An arginine on a helix of KdsC, with a second arginine right beside it, is our landmark for this site. KdsC is the bacterial 3-deoxy-D-manno-octulosonate 8-phosphate phosphatase, and the binder was a 126-residue nanobody.

Here is the target: MASFHETVEIAKRLKMFLCDVDGVLTDGGIILDGIEGEYKRFDVQDGLGIAMIRQAGLIAGIITGRKSGVVKRRAEELKFDEICQGFFWKEEALEQLLDKHQLRESQIAYIGDDLLDIPVLRRVGLPIAVQNARPEVKASSLYTSSASGGHGAVREIVEWILQLRNQKQEILDHFTKSRE

And here is the starting nanobody: DVQLVESGGGLVQAGGSLRLSCAASGFTFSKYHMYWGRQAPGKGREWVSGIYSRGDDTAYASSVKGRFTISRDNAKNTLYLQMNNLKPEDTALYYCVKAERVILLGPAPDDAIAYWGQGTQVTVSS

The predicted pose of the binder on its target:
Amino acid sequence: MASFHETVEIAKRLKMFLCDVDGVLTDGGIILDGIEGEYKRFDVQDGLGIAMIRQAGLIAGIITGRKSGVVKRRAEELKFDEICQGFFWKEEALEQLLDKHQLRESQIAYIGDDLLDIPVLRRVGLPIAVQNARPEVKASSLYTSSASGGHGAVREIVEWILQLRNQKQEILDHFTKSRE
Amino acid sequence: DVQLVESGGGLVQAGGSLRLSCAASGFTFSKYHMYWGRQAPGKGREWVSGIYSRGDDTAYASSVKGRFTISRDNAKNTLYLQMNNLKPEDTALYYCVKAERVILLGPAPDDAIAYWGQGTQVTVSS
């Protein structure tokens, strides 16, 4: 198990924050109306979490095996720098992102919940599971959130990373200061 | 079947150098982090060094940092450990390790998901 000092050093090296969508940004529910309607529920507080990690200088991205207009709309609204949909084999997206941004595996944080996340989790510098993740995913992760996906897990994880980087107060001050 | 075959060990004088190799087969080598571990007589297994699957980052135990260099050649499915300025305390059986779950460059898990080679003996005399 990594020591606190090792975890701080890992967090300080991070340049990219990646997450799964279903079961991470959402609770994993997919509501279908039987024709073309597809609905997902996102947590608003996770949304500010993404703004916070981007303000800290990290590239924010998603990797999902599904193609979803709802996900595209939410990811664009939150200004994710990378929107990787349709990657059933999520390692392919990871390879493309590492090459595109000239990053090292050690500079990546990834949040997953299910077995298809494990190939990514085992390669990144900071592998993270949400509370609702499968046991195998938790076993492949350095940190497991107390909050569940779609219920503030991403926000919790962002704040945890910012605390390790000694950036939390700076980021809070940025978003809470008066504008006039 | 996962196979890890270490070589390059031997007897060397203190202050000398050795280069260990590990030939890997039975898995897609370039998709896994790899590790070196060692076991001195009468002692437990000790993590020595690790390297990310792309070879882009490494880590070392404090006892070997600055003296040992881990590297890999993904085209040849081979892991290396260059050991310089060897000390009698480095005397151990050195193992190549593939672990499926531990993502941090640090102690490899000792659970059923880690594969260890047979080891190659390094003996450092004074």

Every structure and every change in binding you'll hear about was computed, not measured. Numbering runs sequentially along each chain, without an antibody scheme, and each round started from the best binder so far, the working design.

We began in the binder's CDR3 with Gly106 to Ser. The glycine had no steady contact with the target. When assessed, the variant was predicted to perform like the working design. The serine hydrogen-bonded to target Glu6, apparently for little net benefit, and the glycine stayed.

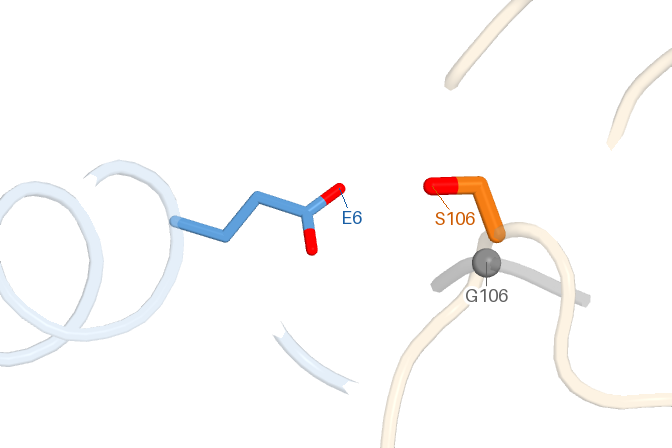
Gly106 to Ser beside target Glu6, with the old residue in gray, the new in orange and the target in blue. Each close-up shows one of several predicted models, with close polar atoms joined by dashes; some don't hold up in repeat predictions, and the text doesn't count them.

Round two took Tyr32 to Phe in CDR1, where the tyrosine lay against target Arg122 and hydrogen-bonded to it. The substitution was expected to weaken binding, and was dropped. Phenylalanine lacks the hydroxyl, which may have mattered, but the variant could not be placed reliably on the target.

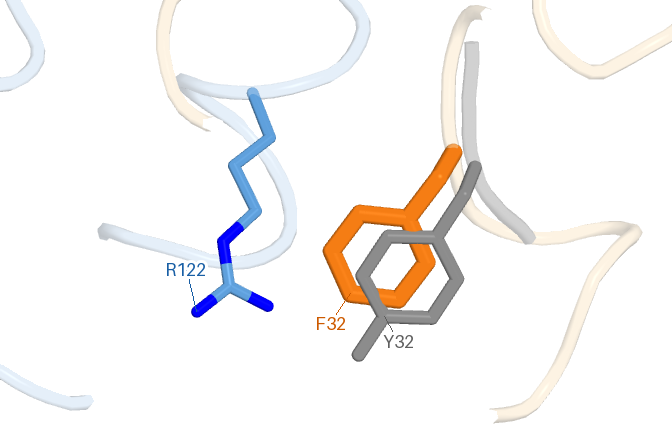
Tyr32 to Phe, with target Arg122.

Next door came His33 to Arg. The histidine rested on target Arg123 and hydrogen-bonded to the backbone of Arg122. This variant gained a great deal of predicted affinity and became the working design. The arginine bonded to the backbone of target Val124, while binder Tyr52 met target Arg123 and binder Val102 met target Leu142. A positive charge beside two arginines may surprise you, but a long hydrogen-bond donor probably suited the backbone carbonyls there.

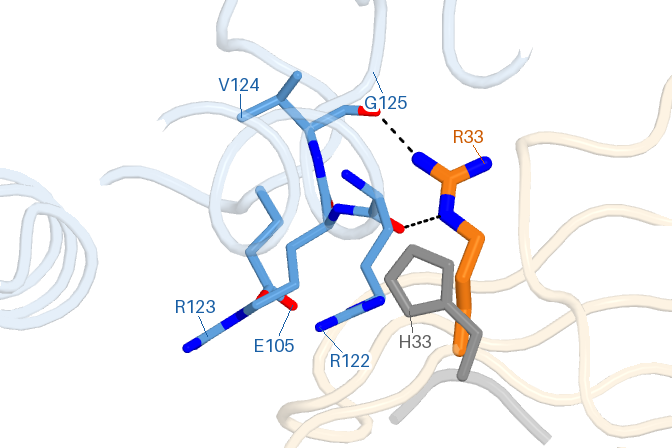
His33 to Arg, with target Arg122, Arg123 and Val124.

Round four returned to Gly106 to Ser, with the glycine still lacking a steady partner. This time the binder was predicted to outperform the working design, and the serine was kept. It touched target Ala2, bonded to that residue's backbone, and engaged Glu6 through both side chain and backbone. Binder Pro107 also settled against target Ser3. Perhaps Arg33 had shifted the binder enough for the same substitution to pay off.

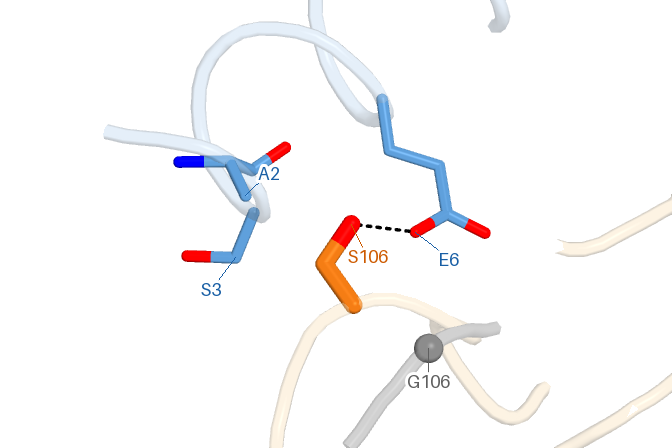
Gly106 to Ser, with target Ala2, Ser3 and Glu6.

Then came Pro107 to Glu, replacing that CDR3 proline against target Ser3. The substitution was expected to improve binding, and was carried forward. The glutamate found no lasting partner, so the contacts don't explain the gain.

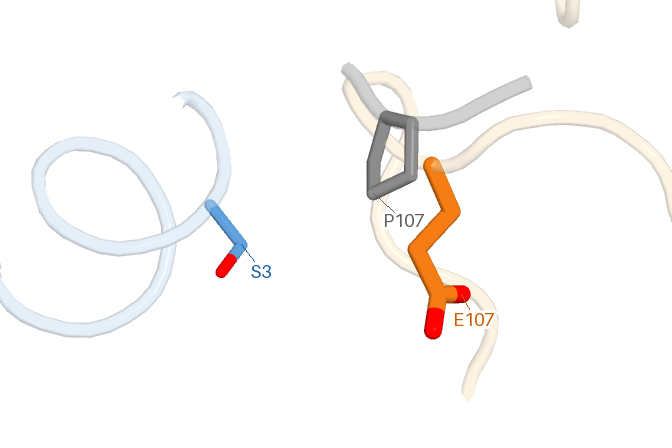
Pro107 to Glu, with target Ser3.

Round six moved to CDR2 with Asp57 to Glu. The aspartate lay against the target's loop residues Arg104 and Ser106, hydrogen-bonding to the serine. The variant lost much predicted affinity and was set aside. Yet the glutamate kept those contacts and added a salt bridge to Arg104. Elsewhere, binder Arg33 and Arg101 lost hydrogen bonds they had by then formed to the backbone of target Arg123 and Ala139, respectively. The longer side chain may have nudged the whole binder out of position.

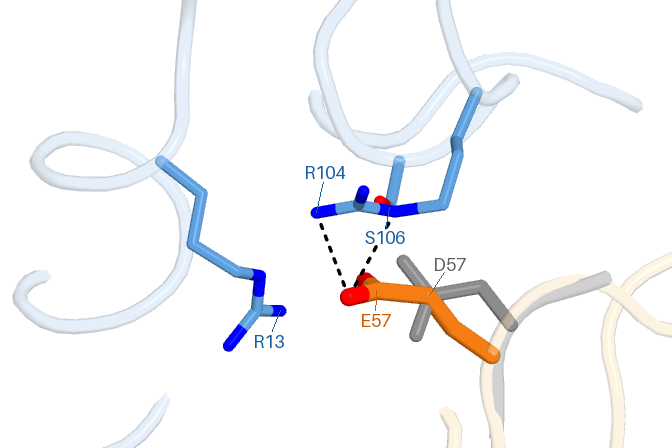
Asp57 to Glu, with target Arg13, Arg104 and Ser106.

Round seven tried Tyr32 to Ile, again replacing the ring and hydroxyl that met target Arg122. On assessment, the binder was predicted to fall far below the working design. Isoleucine made no steady contact, and the same Arg33 and Arg101 bonds disappeared. Binder Glu100 gained a salt bridge to Arg122, apparently a poor substitute for the tyrosine.

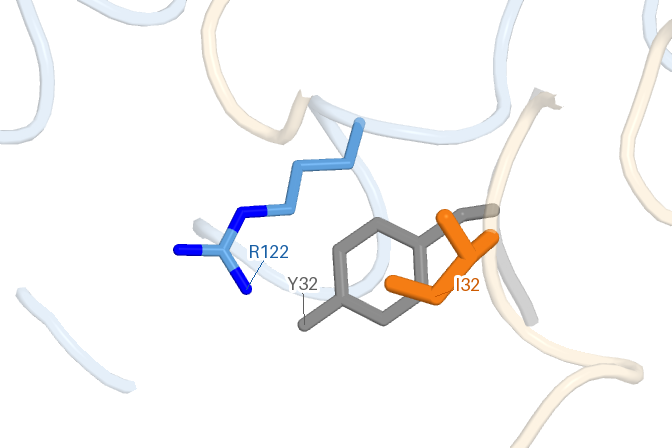
Tyr32 to Ile, with target Arg122.

Tyr32 to Asp then put a negative charge in place of that same partner of target Arg122. It was expected to weaken binding sharply. No salt bridge or other stable contact formed from the aspartate, which was probably too short to reach. The tyrosine stayed.

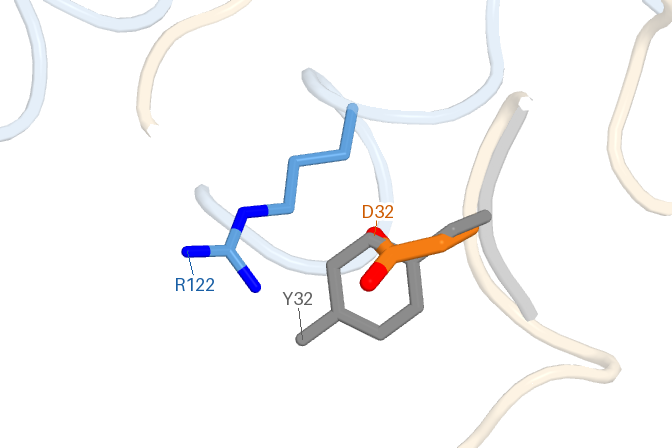
Tyr32 to Asp, with target Arg122.

Round nine was Ile103 to Pro in CDR3, where the isoleucine now only grazed target Glu6. The variant suffered a large loss of predicted affinity. Proline brushed target Pro127 and the stretch from Ser140 to Leu142, while binder Val102 came off Pro127 and the Arg33 and Arg101 bonds went again. Proline's constrained backbone may have distorted the loop.

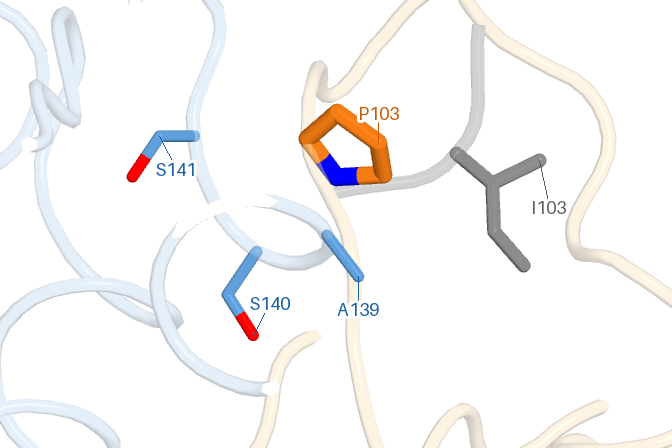
Ile103 to Pro, with the old binder laid onto the new pose near target Ala139, Ser140 and Ser141.

Next, the binder's Ser106 went to Asn. The serine touched target Ala2 and bonded to Glu6 through side chain and backbone. The modelled binder underperformed the working design by a wide margin. Asparagine still bonded to Glu6, but the backbone bond and the Ala2 contact were gone, as were the Arg33 and Arg101 bonds. Possibly the amide seated the loop differently.

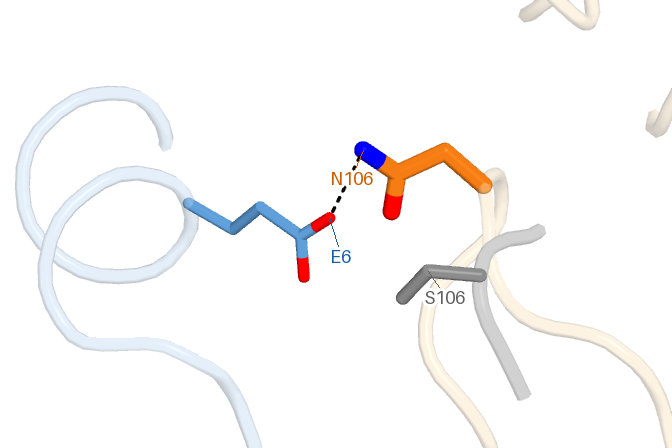
Ser106 to Asn, with the old binder laid onto the new pose near target Glu6.

Round eleven took Glu100 to Asn, at a CDR3 position in only faint contact with target Arg122. This was expected to weaken binding greatly. Asparagine had no steady partner, and those Arg33 and Arg101 bonds were lost once more. The glutamate may have supplied longer-range attraction or supported the loop, though its direct contacts explain little.

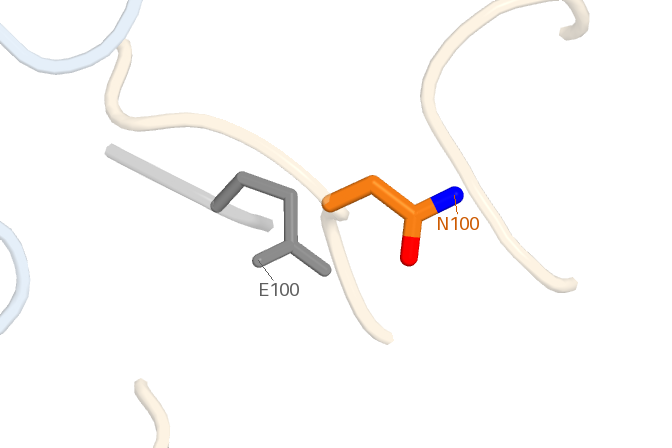
Glu100 to Asn, with no target residue close enough to draw.

Then the binder's Ser106, still against target Ala2 and Glu6, went to Asp. This variant kept about the same predicted affinity and was not adopted. Despite its like charge near Glu6, aspartate preserved the Ala2 contact and the backbone bond to Glu6. Asparagine had lost both, which suggests they mattered more than the side-chain bond.

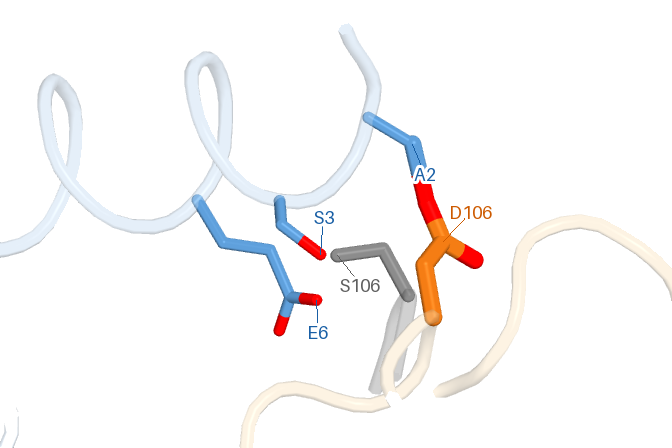
Ser106 to Asp, with target Ala2, Ser3 and Glu6.

Round thirteen was Val102 to Phe in CDR3, where the valine sat on target Pro127 and Leu142. The binder was predicted to match the working design, so valine stayed. The ring also reached target Ile10 and Gly125, but the familiar Arg33 and Arg101 bonds were lost. Extra packing may have offset that, and it cautions us against blaming those bonds alone in earlier rounds.

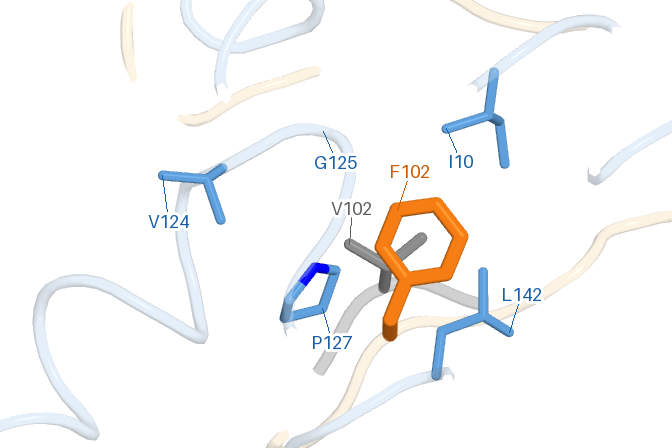
Val102 to Phe, with target Ile10, Gly125, Pro127 and Leu142.

Back in CDR2, Tyr52 to Lys replaced a ring lying across target Glu105, Ser106 and Gly125. The substitution was expected to weaken binding severely. No trustworthy pose emerged, so I can only suggest that a flexible, charged chain could not replace a broad ring.

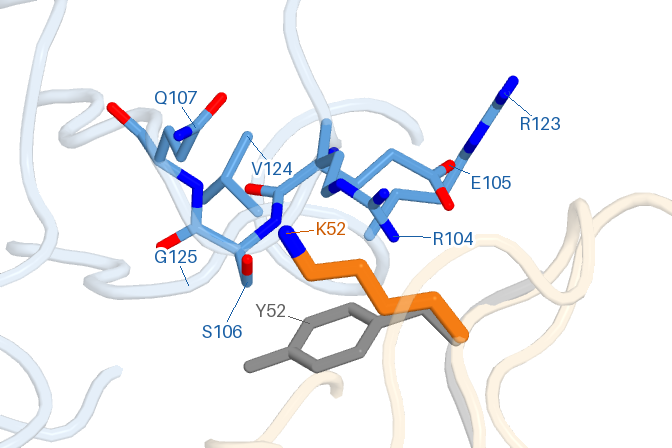
Tyr52 to Lys, with the variant laid onto the earlier design's pose near target Glu105, Ser106 and Gly125.

Round fifteen took Lys31 to Tyr in CDR1, where the lysine lay against target Glu91 in a salt bridge. The variant lost a great deal of predicted affinity. Its placement was uncertain, but removal of the charge pair is a plausible cause.

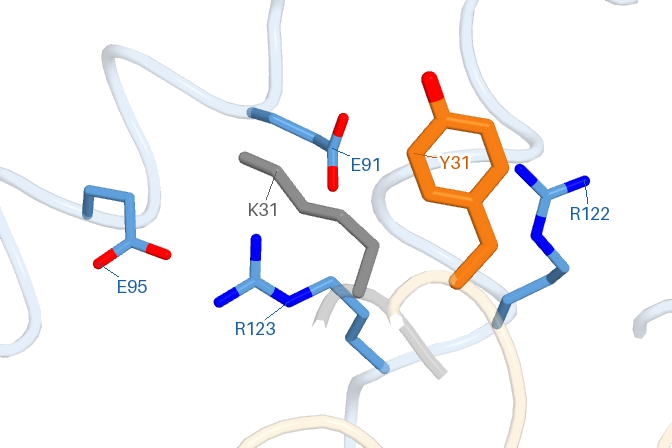
Lys31 to Tyr, with target Glu91, Glu95, Arg122 and Arg123.

The best design overall therefore carried His33 to Arg, Gly106 to Ser and Pro107 to Glu. It was predicted to bind far better than the start, with a confidently modelled interface.

Here is its sequence: DVQLVESGGGLVQAGGSLRLSCAASGFTFSKYRMYWGRQAPGKGREWVSGIYSRGDDTAYASSVKGRFTISRDNAKNTLYLQMNNLKPEDTALYYCVKAERVILLSEAPDDAIAYWGQGTQVTVSS

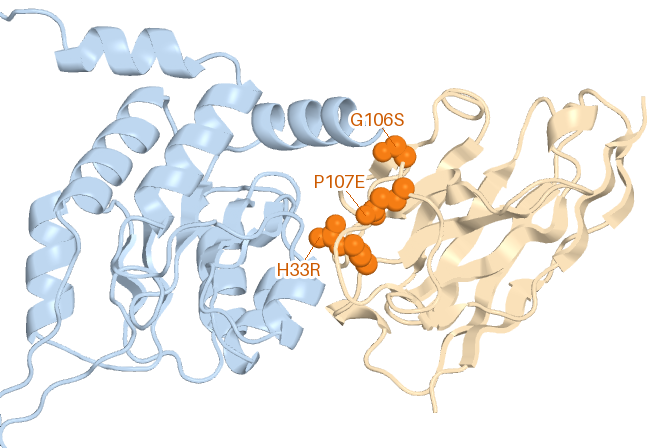
The final complex, with the target pale blue, the binder pale orange and the changed side chains as orange spheres.

So what does this target want? In CDR1, the predictions favored lysine at 31 facing target Glu91, tyrosine at 32 on Arg122, and arginine at 33 bonding to the target backbone from Arg122 to Val124. In CDR2, they favored tyrosine at 52 and the short aspartate at 57. Binder Ser53 bonded to target Glu105 and Arg123, and binder Arg54 paired with Glu95 and Asp99, though neither position was varied.

In CDR3, they favored glutamate at 100 and 107, a hydrophobic side chain at 102 over target Pro127 and Leu142, and serine or aspartate at 106, holding the binder's backbone against target Glu6. They argued against proline at 103, asparagine at 100 or 106, and every replacement tried at 31, 32 and 52. And they argued against lengthening Asp57, even for a new salt bridge.